A minibinder against a putative gamma-glutamylcyclotransferase

The target was a putative gamma-glutamylcyclotransferase from Pseudomonadota, possibly one domain of it: MQNNDADALVNLRPENLFIYGSLAPGCPNHHIVDHIQGEWQPGTVEGYLVPKGWGAAMGFPGIVVTGSTKPKEKVKGMMLSSSQLRDNWAMLDDFEGEQYERIIVPVKLESGHIVDAYIYQIKPSK

The starting binder had 66 residues: SPRTERQLNILARGLIFRYQVALADPEASPEEIRASKARTSEVFRELEPYPGFREKFPDHLGEFLQ

The predicted pose of the binder on its target:
């Protein structure tokens, strides 16, 4: 087996993305992620929604998890687990744009399990 | 890292939608709209060498491809 084949097998390890907005299944921008093969699980993240981000005018406010003293709420969404996410982060970062940053947060799944996942939050204000 | 043709097509479709949302949003600034157009145009230029590109986005070439 060549090193390229071994590297491909190692890179099959799943990563997690928590989606709480327009990229979720059944939402207008799901096509951005629907090619990424993986498992979808409902869950919640603690944060609060703000009327910011490019999707806010369409009814998809942004989340703030870090950089605020406001009480956090349970924000419902869907977590995508996929080994293909590593090849798609550059495209997803470009799509979300400068208003957002990608951070790791705990997601509480309906099973009760807590799992780390990436999320796109609104960049905190100064 | 370089993006694949498939990823660029997906991104282009999404960025066109975001640009249209920005144009329709009365709260969007001229700077935000210009930046959205510039991002979409950059992706279009990356797609231009691929066969079939113009047939996938025929109604958008004038807006995003110089």
């Amino acid at each position: 087996m060549q090193n390229n084949d071994a590297d491909a097998l190692v890179n099959l390890r799943p990563e997690n993305l928590f989606i709480y907005g327009s990229l979720a299944p059944g939402c207008p921008n799901h096509h951005i992620v629907d090619h990424i093969q993986g498992e979808w699980q409902p869950g919640t993240v603690e944060g609060y929604l703000v009327p910011k981000g490019w999707g806010a005018a369409m009814g998809f406010p942004g989340i703030v998890v870090t950089g605020s003293t406001k009480p956090k709420e349970k924000v419902k969404g869907m977590m995508l687990s996929s080994s293909q996410l590593r090849d798609n982060w550059a495209m997803l970062d470009d799509f979300e744009g400068e208003q957002y940053e990608r951070i790791i947060v705990p997601v509480k799944l309906e099973s009760g399990h807590i799992v780390d996942a990436y999320i796109y939050q609104i960049k905190p204000s100064k | 890292s370089p993006r694949t043709e498939r990823q660029l097509n997906i991104l282009a479709r999404g960025l066109i939608f975001r640009y249209q949302v920005a144009l329709a949003d009365p709260e969007a600034s001229p700077e935000e709209i210009r930046a959205s157009k510039a991002r979409t145009s950059e992706v279009f230029r990356e797609l231009e060498p691929y066969p079939g590109f113009r047939e996938k986005f025929p109604d958008h070439l004038g807006e995003f491809l110089q």

The site combined the target's helical residues H31, I32, D87, N88, M91, D94, F95 and E96 with loop residues including N29, H35, W54, A57 and M58. The binder's first helix lay across it, with I10 and L11 meeting at the target's M91, and F17 and V21 at its M58. Binder arginines supplied polar links, including a salt bridge from R3 to the target's D94. All structures and binding effects here are computed predictions, not experimental results. Each trial was compared with the parent sequence, meaning the best design up to that point.

The first trial was Q7L/D25T. The binder's Q7 had hydrogen-bonded to the target's N88 and D87 backbone and rested on M91, while D25, in a binder loop, only grazed the target's A57. The pair came out ahead in the prediction and was kept. L7 lay against the target's H35, and T25 settled onto A57. Salt bridging to D94 passed from the binder's R3 to its R39, and R18 gained a bond to the D94 backbone, though it lost touch with F95's side chain, as R13 did with H31. Added nonpolar contact may have outweighed the lost hydrogen bonds, but neither replacement can be credited separately.

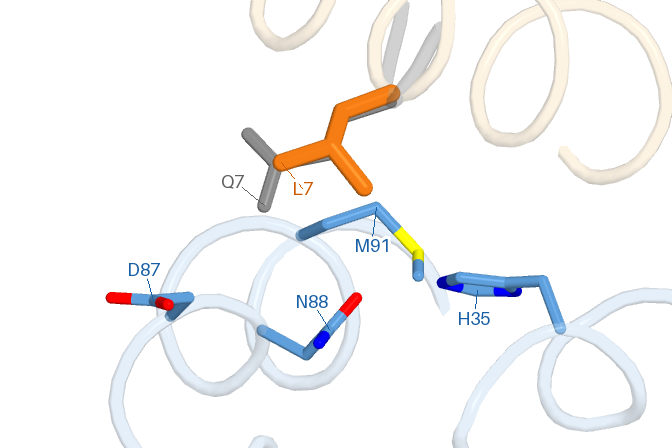
Q7L beside H35, D87, N88 and M91, with the old side chain gray, the new one orange and target residues blue. These views use one predicted model apiece and draw its polar contacts as dashes; the text follows the consensus of the predictions, so the two can differ.

Next came A24R, at a first-helix position with no stable contact to the target. The variant was a better predicted binder and became the parent sequence. R24 made no lasting contact either, so the interface offered no explanation.

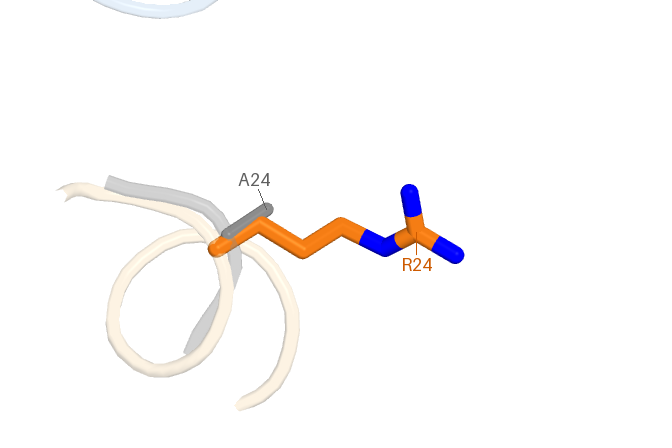
A24R, with no target residue near enough to be drawn.

T25H changed the binder's loop threonine, which by then only brushed the target's A57. It ranked far lower, and the model could no longer place the binder with confidence. A bulky ring may have fitted poorly beside A57 or disturbed the binder's loop.

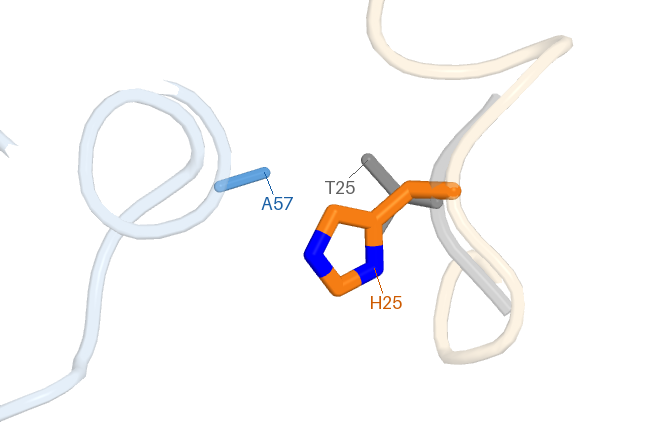
T25H near the target's A57, with the variant laid onto the parent's pose.

V21L lengthened a binder side chain that sat against the target's W54 and M58. By the model, this design was much less likely to bind. L21 touched the same residues, but the binder's F17 lost W54, and R18 traded its bond to the D94 backbone for one to E96 and contact with F95. The larger side chain probably crowded its neighbors, even though it was suitably hydrophobic.

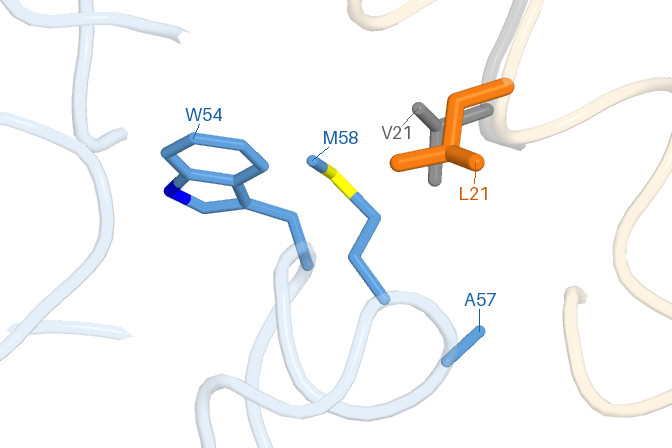
V21L with the target's W54, A57 and M58.

R13G removed the binder side chain that, in the parent sequence, again lay against the target's H31. The replacement was predicted to be very harmful, and no reliable pose emerged. Glycine offers nothing to cover a histidine ring and also tends to destabilize helices, so either effect could have contributed.

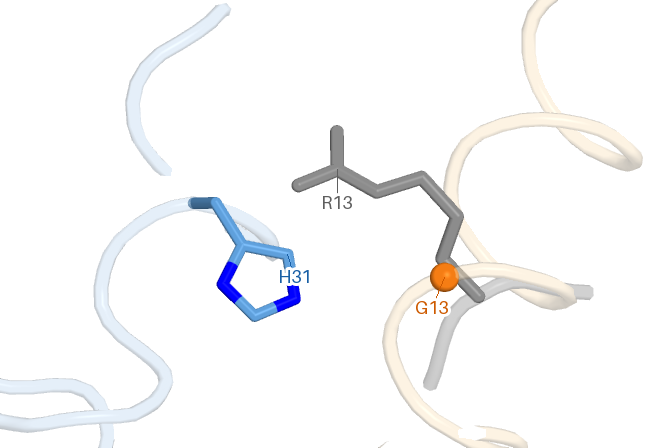
R13G next to the target's H31.

The following trial combined I10Q/R13M. The binder's I10 had nestled among the target's I32, H35 and M91, and R13 had leaned on H31. The variant came out far behind in the prediction, with its placement uncertain. It put a polar amide into a largely nonpolar patch and removed a positive charge, and this trial could not separate the two effects.

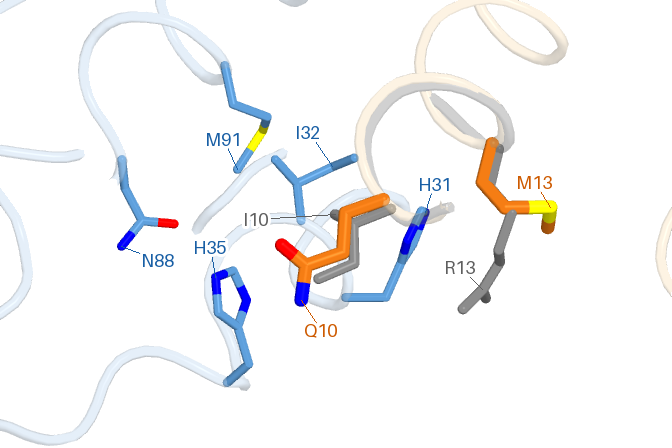
I10Q/R13M laid onto the parent's pose, with the target's H31, I32, H35, N88 and M91.

L11M altered the binder leucine seated on the target's M91, D94 and F95. The result was a much poorer predicted binder without a dependable pose. Methionine is also hydrophobic, but it is unbranched and more flexible, which suggests that this patch depended on leucine's shape as well as its oiliness.

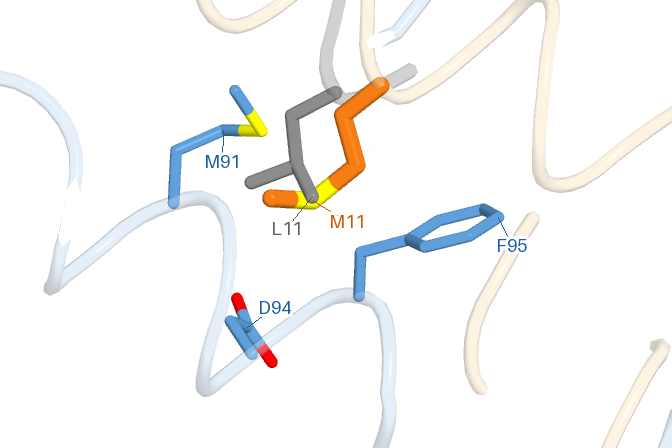
L11M with the target's M91, D94 and F95.

On the binder's second helix, R39W replaced the arginine that touched the target's D94 and formed a salt bridge with it. This design ranked far lower, and its position on the target was unresolved. Tryptophan cannot pair with a carboxylate as arginine does, and its rigid ring was probably a poor match for this acidic edge of the site.

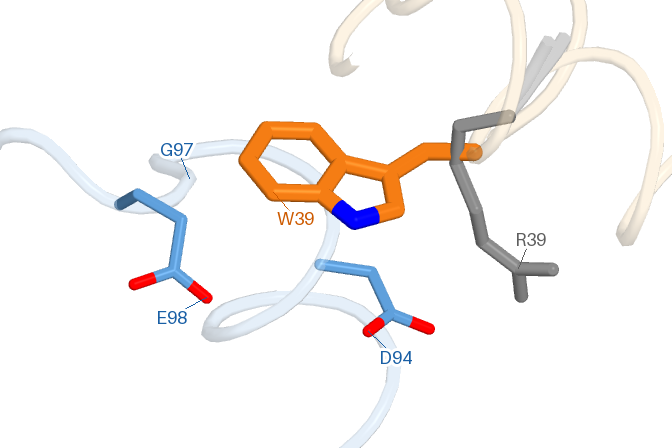
R39W near the target's D94, G97 and E98.

R13T put a short, branched side chain in place of the binder arginine lying on the target's H31. The model judged it much less likely to bind and gave no trustworthy arrangement. Like glycine, threonine lacks arginine's reach, charge and preference for helices, so the two results could share a cause.

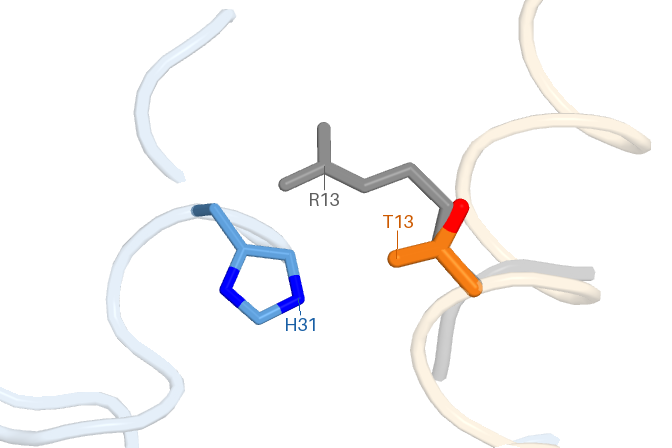
R13T beside the target's H31.

L7Y/R18F introduced two aromatic rings into the binder. L7 had touched the target's H35, while R18 had rested on W54 and hydrogen-bonded to the backbone of D94 and F95. Together the replacements were predicted to be very harmful, leaving no credible pose. Phenylalanine cannot donate hydrogen bonds to backbone carbonyls, which is a plausible cause, but tyrosine's bulk may also have mattered.

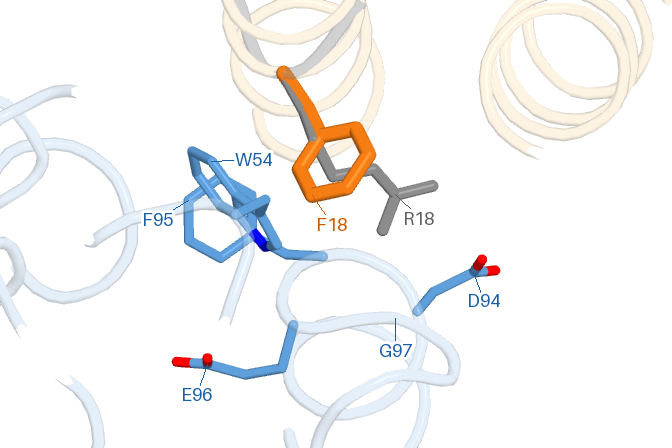
The R18F replacement laid onto the parent's pose, with the target's W54, D94, F95, E96 and G97.

I10A/V21Q changed the binder's contacts with both the I32, H35 and M91 patch and the W54 and M58 patch of the target. It came out far behind in the prediction. The binder adopted a different pose, in which A10 lay against the target's W54 and F95 and made a backbone hydrogen bond to N29, while Q21 had no consistent partner. Shrinking one hydrophobic anchor and making the other polar may have released the helix from its original seat, though their shares are unknown.

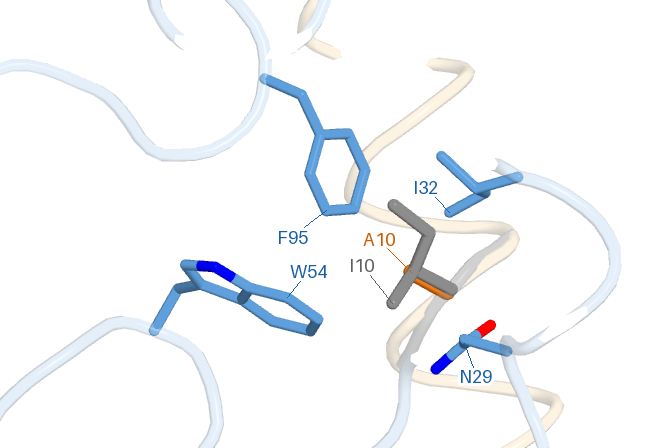
I10A with the target's N29, I32, W54 and F95, the parent binder being laid onto the variant's pose.

V21A shortened the binder valine that met the target's W54 and M58. This variant ranked higher and became the parent sequence. A21 still touched both residues, and new contacts appeared: the binder's F17 reached the target's P28, R24 lay against M58, and R3 hydrogen-bonded to the D87 backbone. L7 lost contact with H35. With alanine ahead of valine and leucine far behind it, the likely explanation was that a small side chain let the helix sit closer to the target's loop.

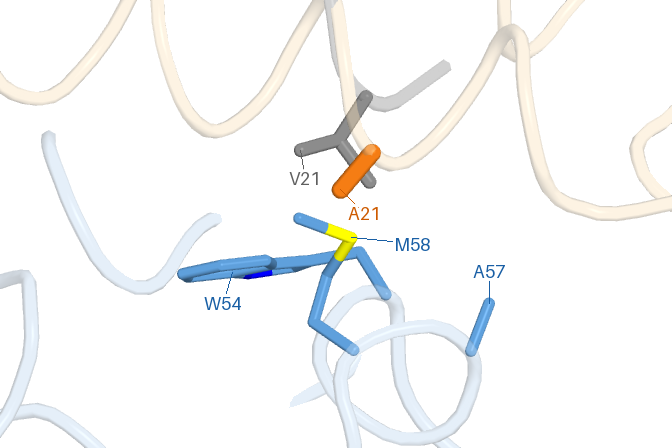
V21A with the target's W54, A57 and M58.

I10Q was then tried alone, replacing the binder isoleucine that bridged the target's I32, H35 and M91. It gave a much poorer predicted binder that the model could not dock convincingly. The glutamine was therefore enough to do harm without R13M, probably because burying an amide is costly when it finds no hydrogen-bonding partner.

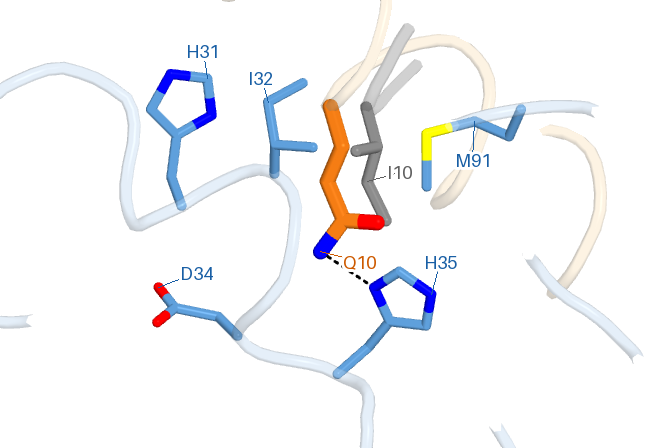
I10Q among the target's H31, I32, D34, H35 and M91.

Q20E added a negative charge to the binder's first helix, where the glutamine had no regular target contact. The design ranked far lower and had no well-defined pose. The contacts did not explain this, although repulsion from a target rich in acidic residues is one possibility.

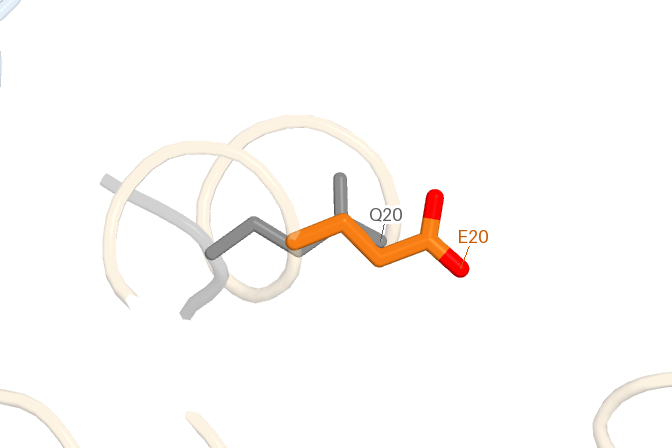
Q20E, with no target residue close enough to appear.

A38R changed a second-helix alanine of the binder that also had no stable contact with the target. It was predicted to be helpful and was carried forward. R38 found no steady partner, so any reason is tentative. Taken with A24R and Q20E, the result was consistent with a general preference for a more positive binder.

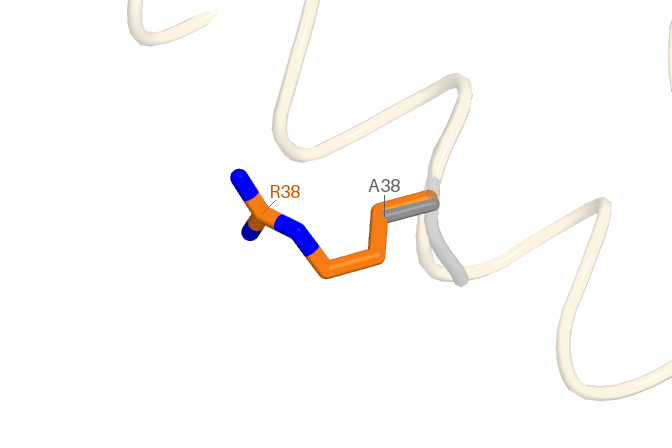
A38R, with no target residue within drawing range.

E32D shortened the binder glutamate that hydrogen-bonded to the target's Q99. The replacement was predicted to be harmless, ranking about level, and the parent sequence stayed as it was. D32 only skimmed Q99, which suggests that this hydrogen bond contributed little.

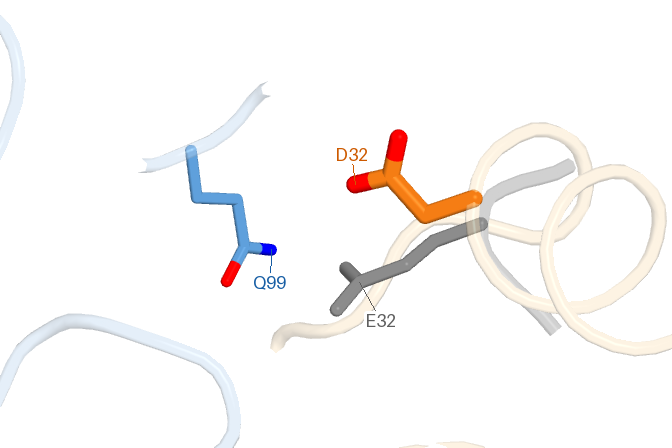
E32D near the target's Q99.

R13L placed a leucine where the binder's arginine covered the target's H31. By the model, the variant was far less likely to bind, and its pose was uncertain. Leucine suits helices and can pack against a ring, so helix stability alone seemed an unlikely account of this position. Glycine, threonine, leucine and the methionine tried alongside I10Q all lacked arginine's positive charge and full length, and either property may have been needed.

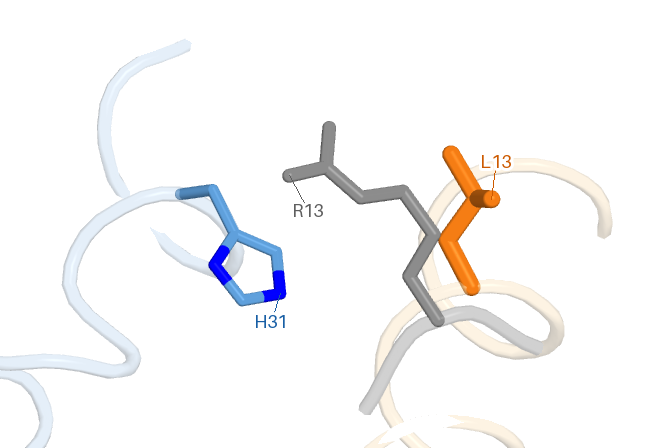
R13L beside the target's H31.

The best design overall carried Q7L/V21A/A24R/D25T/A38R. It was a far better predicted binder than the starting sequence, and its interface was modelled with confidence. Its sequence was: SPRTERLLNILARGLIFRYQAALRTPEASPEEIRASKRRTSEVFRELEPYPGFREKFPDHLGEFLQ

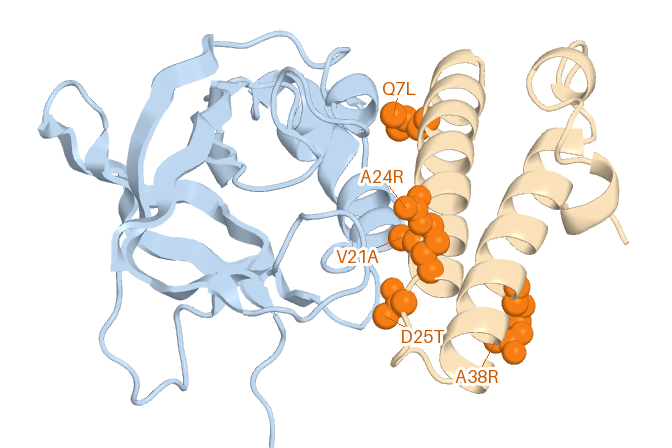
The final complex, with the target pale blue, the binder pale orange and the side chains that differ from the start as orange spheres.

For this target, the predictions favor a helix with closely fitted nonpolar side chains: isoleucine at binder position 10 against the target's I32, H35 and M91, leucine at 11 against M91, D94 and F95, and a small alanine at 21 against W54 and M58. The binder's F17 spanned P28, N29, W54 and M58, although it was never varied. Around this core they favor arginine at 13 on the target's H31, at 39 paired with D94, and probably at 18, which bonded to the D94 and F95 backbone but was only changed as part of a pair. Arginines at binder positions 24 and 38 also helped in the model, for less clear reasons, while glutamate and aspartate served about equally at 32. The predictions argue against a polar residue at 10, methionine at 11, extra bulk at 21, histidine at 25, a negative charge at 20, and giving up the arginines at 13 and 39.